# A nanobody against a bacterial glycosidase

The starting nanobody lays its CDR3 loop along a target strand, backbone to backbone, with CDR1 alongside and CDR2 against a nearby helix. The target sequence comes from a bacterial family 4 alpha-galactosidase/6-phospho-beta-glucosidase.

Target: MTKFSVVVAGGGSTFTPGIVLMLLVNQDRFPLRALKFYDNDGARQEVIAEACKVILKEKAPDIAFSYTTDPEVAFSDVDFVMAHIRVGKYPMRETG

Starting binder: QVQLQESGGGLVQAGGSLRLSCAASERILSRVAVGWFRQGPGKEREFAAAILLSANRTYYADSVKGRFTISRDNDKNTVYLQMNSLKPDDTAVYYCAADKFLSVKDIDRPSEYDYWGQGTQVTVSS

Predicted starting complex, target first:
Amino acid sequence: MTKFSVVVAGGGSTFTPGIVLMLLVNQDRFPLRALKFYDNDGARQEVIAEACKVILKEKAPDIAFSYTTDPEVAFSDVDFVMAHIRVGKYPMRETG
Amino acid sequence: QVQLQESGGGLVQAGGSLRLSCAASERILSRVAVGWFRQGPGKEREFAAAILLSANRTYYADSVKGRFTISRDNDKNTVYLQMNSLKPDDTAVYYCAADKFLSVKDIDRPSEYDYWGQGTQVTVSS
Repeated sequence: MTKFSVVVAGGGSTFTPGIVLMLLVNQDRFPLRALKFYDNDGARQEVIAEACKVILKEKAPDIAFSYTTDPEVAFSDVDFVMAHIRVGKYPMRETG
Repeated sequence: QVQLQESGGGLVQAGGSLRLSCAASERILSRVAVGWFRQGPGKEREFAAAILLSANRTYYADSVKGRFTISRDNDKNTVYLQMNSLKPDDTAVYYCAADKFLSVKDIDRPSEYDYWGQGTQVTVSS
């Protein structure tokens, strides 16, 4: 089965942990090989990303996880981009 | 649970070259990064080079930039460190390390890597 690489754009958002949990509960239908966060605000992102790293190490240790402020790194080898548009809804867009 | 094994170390005269290999027991592409670190006599372990595997982006310490090149062969689950123009100051045990969870800004920090090889000795004679 093909596993997907996803980047969360705006990874420093307080909604990002909820996006991560939603992705984890849907792994049967949307399996992940990699999850990345991108945000231009590195300090804000670090707080959120370090918390999510703990969750991912415990719940999904086979998913590669990284975070960066460099968009070239973030959007390399990515199948889908998730960006927060509205409260309570998380759109997903195919890249490439 | 990845196991890493370095090879290719040895004795070389200054100005010479060596290629180190880091072979992984599992698919290297399942990692975010592979890094090379080195520890000289009486010194702390220091960063030499790293590669972000998905982006194929490389990073080098200032002391080795232009002389060392990191590369990979996904089919062999191996990362290489080509070391040219070697100097006596390059004498060290060289370790490869890998991580699946990484802050990209901290790619040069040993504390960010969970899996380490046992090291290979490089000795550069003057």

Binder K100, L102 and V104 form the backbone hydrogen bonds, pairing with target F65 and Y67, and salt bridges ring the site. Numbering is sequential along each chain, not an antibody scheme. All structures and binding outcomes here come from computation, not measurement. Each round modifies the running best, initially the starting design.

## The strand and its flanks

Problem 1. Binder R57 forms salt bridges with target D70 and E72, while V104 rests on target Y67, T68 and V73. What do R57H and V104F do together?

Solution. Predicted affinity is far lower, with no reliable pose. Lost charge pairing or crowding by phenylalanine could be responsible, and both changes are dropped.

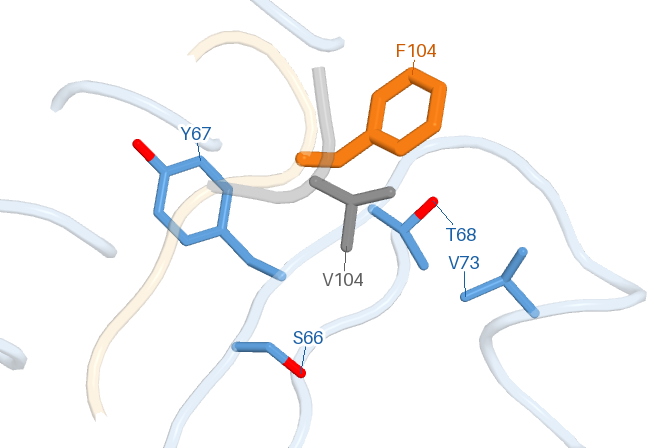
V104F near target Y67, T68 and V73, with the old side chain gray, the new one orange and target residues blue. In every panel, a dashed line is a polar contact in that particular model; the discussion ignores those that don't recur across predictions.

Problem 2. In CDR2, A55 touches target V73; in CDR3, K105 pairs with target E46. How do A55G and K105R fare?

Solution. The variant is predicted to bind far worse and cannot be placed with confidence. Glycine may loosen CDR2, or arginine may fit poorly despite keeping the charge.

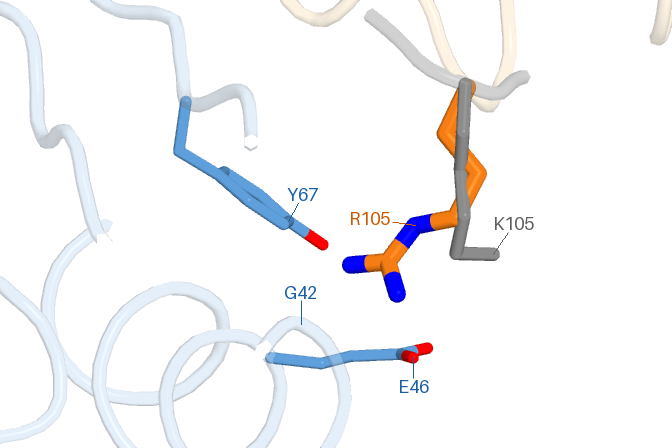
K105R laid onto the earlier pose, near target G42, E46 and Y67.

Problem 3. S30 in CDR1 only grazes target A64. What follows from adding a charge with S30E?

Solution. Predicted affinity is about the same, so S30 stays. Glutamate remains peripheral, while binder D106 and E112 now approach like charges, target E46 and E50 respectively.

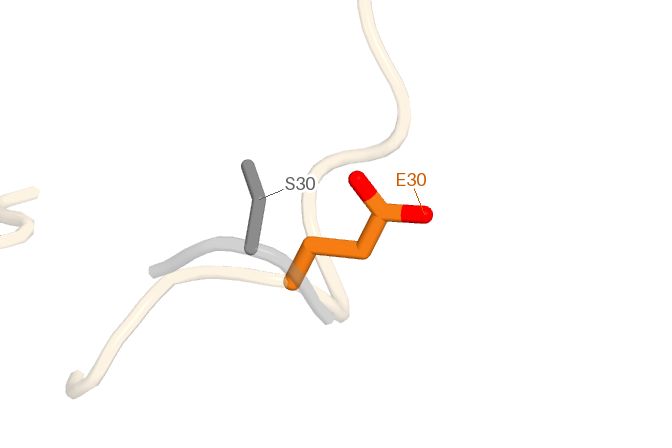
S30E, with no target residue close enough to draw.

Problem 4. Binder L102 bonds through its backbone to target F65 and Y67. Does L102V matter?

Solution. It is computed to be strongly unfavorable, leaving the pose uncertain. Backbone contacts alone do not explain this; perhaps the shorter, β-branched side chain alters the loop's shape.

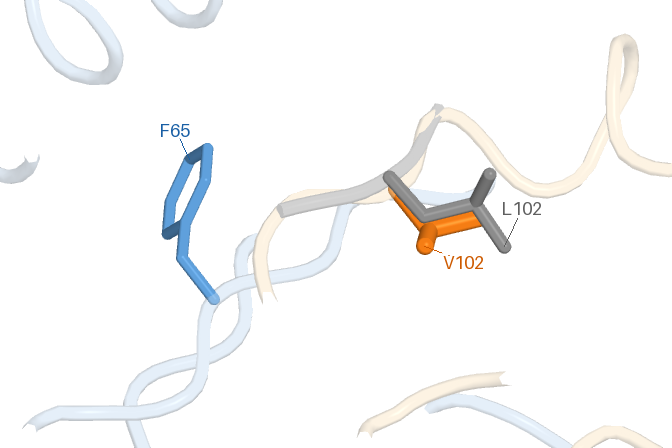
L102V beside target F65.

Problem 5. L52 in CDR2 lies against target V73, and D114 in CDR3 pairs with target K57. What about L52N with D114N?

Solution. Predicted affinity is much lower. Both asparagines merely brush their partners, although binder F101 gains a backbone hydrogen bond to target K53. A polar amide may suit V73 poorly, but its effect cannot be separated from the lost salt bridge here.

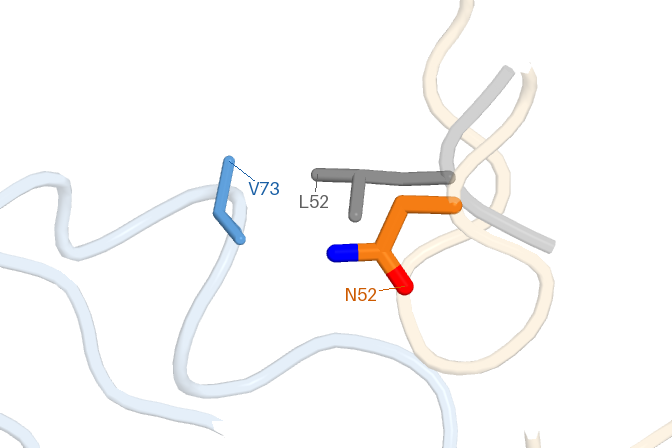
L52N beside target V73.

Problem 6. Binder L52 contacts target V73, and binder S103 sits on target Y67. What do L52I and S103A bring?

Solution. This design is predicted to bind better and becomes the running best. I52 only skims V73, while A103 stays on Y67. Binder S54 gains a hydrogen bond to target K36, and binder K105 settles against target E46. Alanine may suit the aromatic ring, though neither change is isolated.

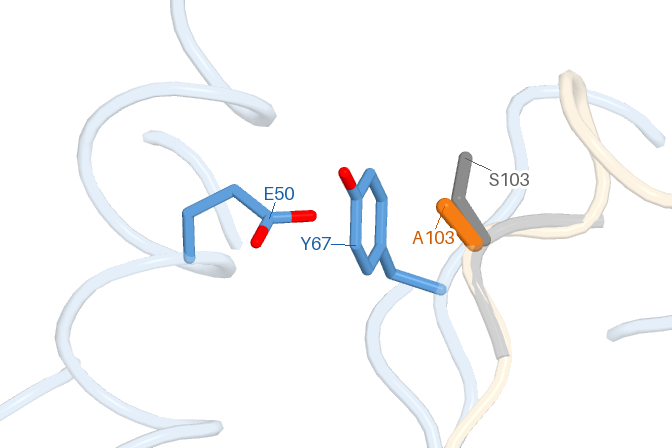
S103A near target E50 and Y67.

## CDR1 and the entry to CDR3

Problem 7. Neither L29 nor R31 in CDR1 holds a lasting target contact. What happens with L29S and R31L?

Solution. Predicted affinity is higher, and both are carried forward. Neither new residue engages the target, and binder K100 loses its packing against target D62 and A64 and its hydrogen bond to the D62 backbone. The contacts do not explain the gain.

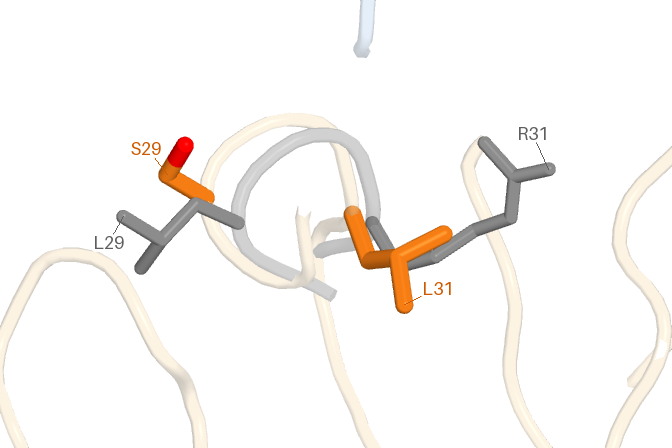
L29S and R31L, with no target residue near enough to show.

Problem 8. Binder K100 pairs its backbone with target F65. How does the aromatic change K100Y fare?

Solution. It is predicted to bind far worse. The pose shifts, with Y100 bonding to the backbone of target A83 and leaning on target I85. Tyrosine may fit the original site less well than a flexible, positive side chain.

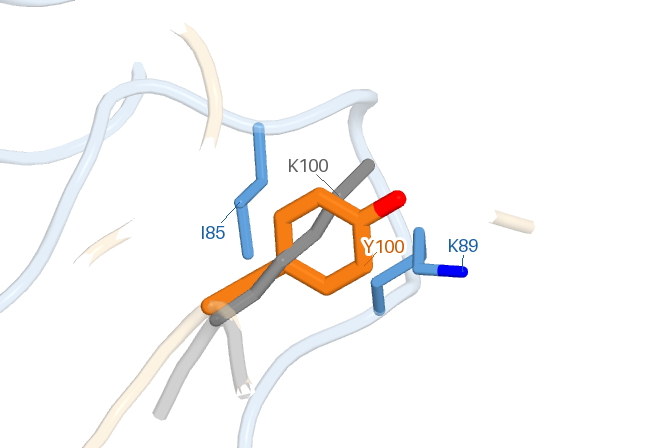
K100Y near target I85 and K89, with the old binder laid onto the new pose.

Problem 9. V34 in CDR1 has no persistent target partner. What does lengthening it with V34M do?

Solution. Predicted affinity hardly moves, plausibly because methionine finds no partner either. V34 stays.

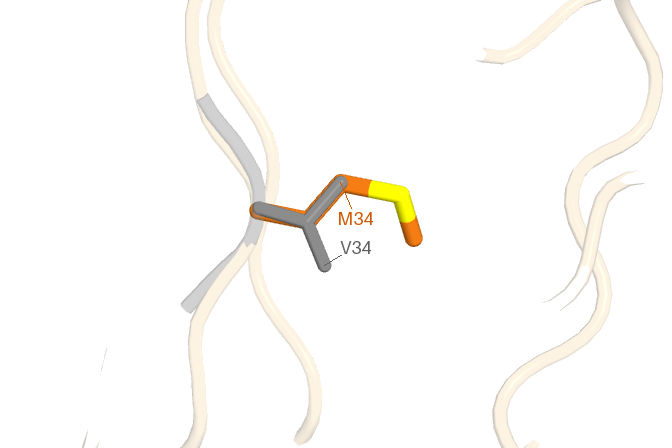
V34M, with no target residue within drawing distance.

## CDR3 side chains and neighboring CDR2

Problem 10. Binder F101 nestles among target K53, L56, K57, P61 and F65, while Y59 in CDR2 brushes target D70 and V73. What comes of Y59F with F101L?

Solution. The pair is computed to be highly unfavorable, and no dependable pose emerges. Leucine may fill the pocket less well than a flat ring, though the lost hydroxyl at 59 could contribute.

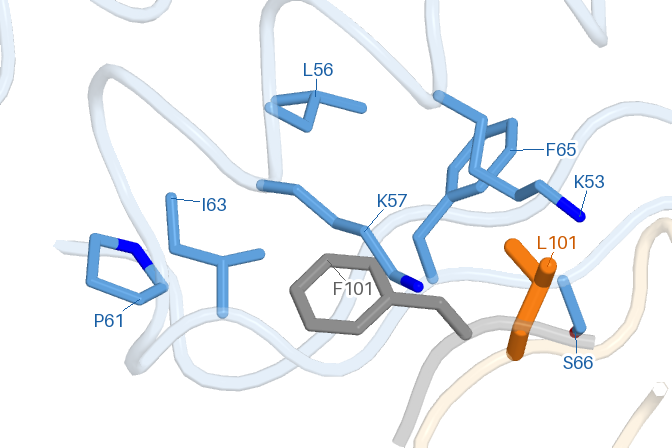
F101L laid onto the earlier pose, among target K53, L56, K57, P61 and F65.

Problem 11. With binder F101 in that pocket and A103 on target Y67, what do F101K and A103S do?

Solution. Predicted affinity is far lower, with the placement unresolved. Lysine would bring positive charge into a nonpolar patch bordered by target K53 and K57, a likely cost. Restoring serine may add to it.

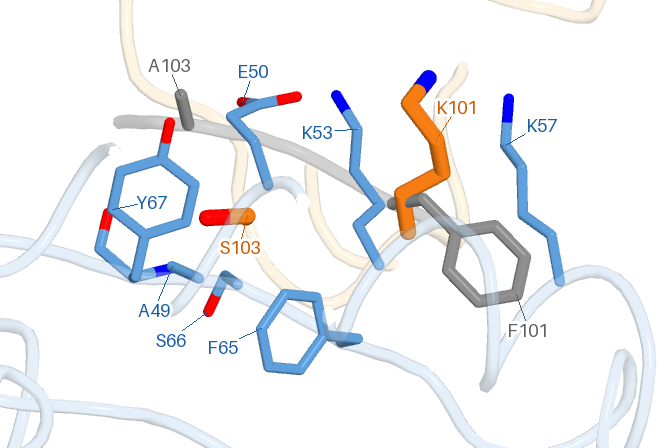
F101K and A103S laid onto the earlier pose, near target K53, K57, F65 and Y67.

Problem 12. Return to binder K100, on the backbone of target F65. What about K100R?

Solution. It is predicted to bind about as well, and lysine stays. Arginine keeps the backbone bond and rests against target D62, suggesting that either long, positive side chain suits this acidic neighbor.

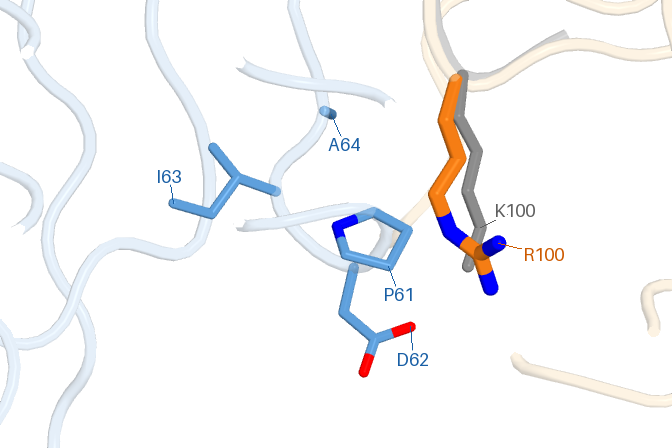
K100R beside target P61, D62, I63 and A64.

Problem 13. Binder F101 occupies the pocket by target L56 and P61, whereas binder R109 lacks a steady contact. How do F101Y and R109K compare?

Solution. The variant is predicted to bind worse. Y101 keeps the packing and adds a hydrogen bond to the P61 backbone; K109 stays unengaged. Burying a hydroxyl may cost more than the bond repays, though R109K could also matter.

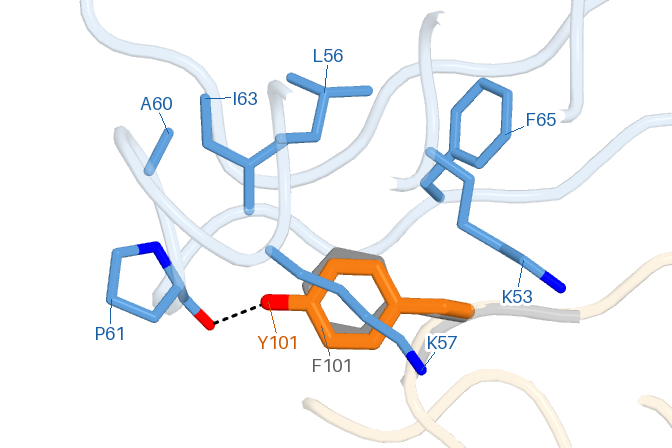
F101Y among target K53, L56, K57, P61 and F65.

Problem 14. Binder A55 now lightly touches target E72, V73 and S76, and F101 still fills its pocket. What results from A55I with F101H?

Solution. Predicted affinity is much lower, without a trustworthy pose. Histidine may be too polar for the pocket, or isoleucine too bulky for the CDR2 contact.

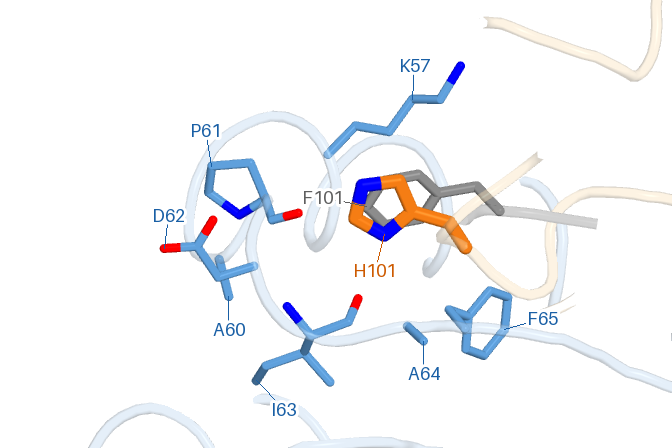
F101H laid onto the earlier pose, near target K57, P61 and F65.

## The base of CDR3

Problem 15. Binder D114 forms a salt bridge with target K57. What does D114V do alone?

Solution. Predicted affinity is essentially unchanged, and D114 stays. Valine makes no lasting contact, so the bridge seems dispensable. That points toward L52N as the likelier cause in round 5.

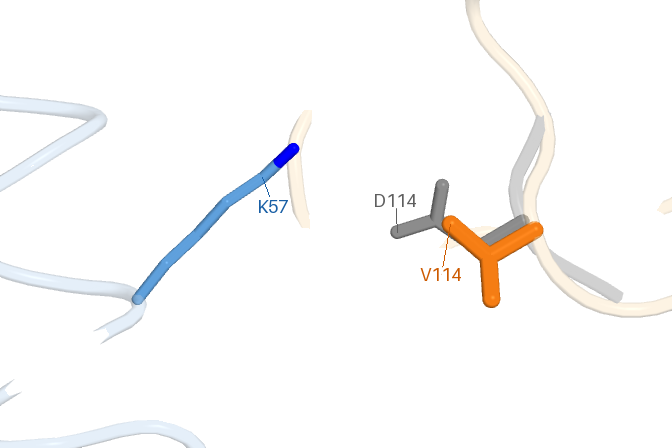
D114V near target K57.

Problem 16. Binder D99 has no stable target contact. What happens when D99N removes its charge?

Solution. The change is computed to be favorable and is kept. N99 also lacks a partner, while binder I52 now packs against target V73 and binder V32 leaves target S66. An indirect effect on loop shape or charge is possible, but the contacts do not settle it.

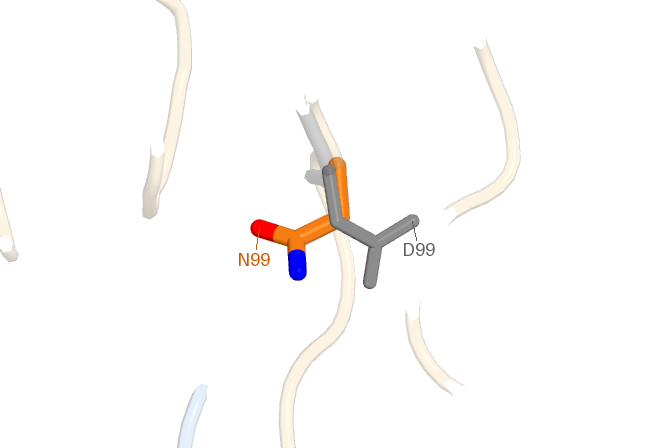
D99N, with no target residue close enough to appear.

## The whole interface

The overall best carries L29S, R31L, L52I, D99N and S103A. It is predicted to bind far better than the start, with a confidently modelled interface.

Final binder: QVQLQESGGGLVQAGGSLRLSCAASERISSLVAVGWFRQGPGKEREFAAAIILSANRTYYADSVKGRFTISRDNDKNTVYLQMNSLKPDDTAVYYCAANKFLAVKDIDRPSEYDYWGQGTQVTVSS

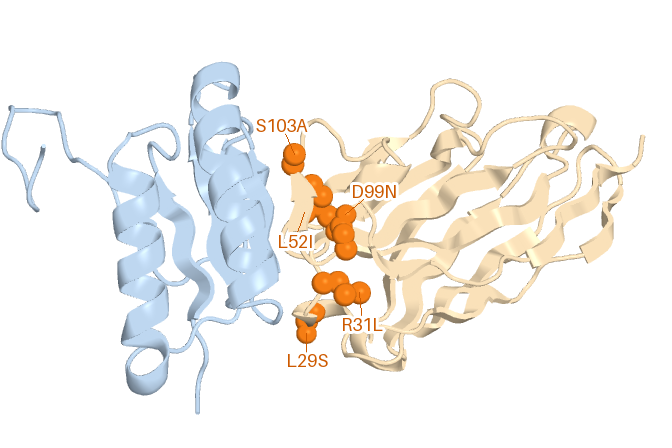
The final complex, target pale blue and binder pale orange, with side chains that differ from the start as orange spheres.

What does this target want? The predictions favor a CDR3 backbone paired with target F65 and Y67 through binder positions 100, 102 and 104. They prefer lysine or arginine at 100, phenylalanine at 101 and leucine at 102. The best design adds compact, nonpolar A103 and V104 on target Y67, and hydrophobic I52 on target V73. Around this core, binder R57 pairs with target D70 and E72, K105 with target E46, and E112 with target K53.

The predictions argue against tyrosine at binder position 100 and valine at 102. They also discourage replacing F101, R57, V104 or K105, resizing A55, or making position 52 polar, although those lessons come from paired changes. Positions without steady contacts deserve attention too, since the changes at 29 and 31 together, and at 99 alone, give higher predicted affinity.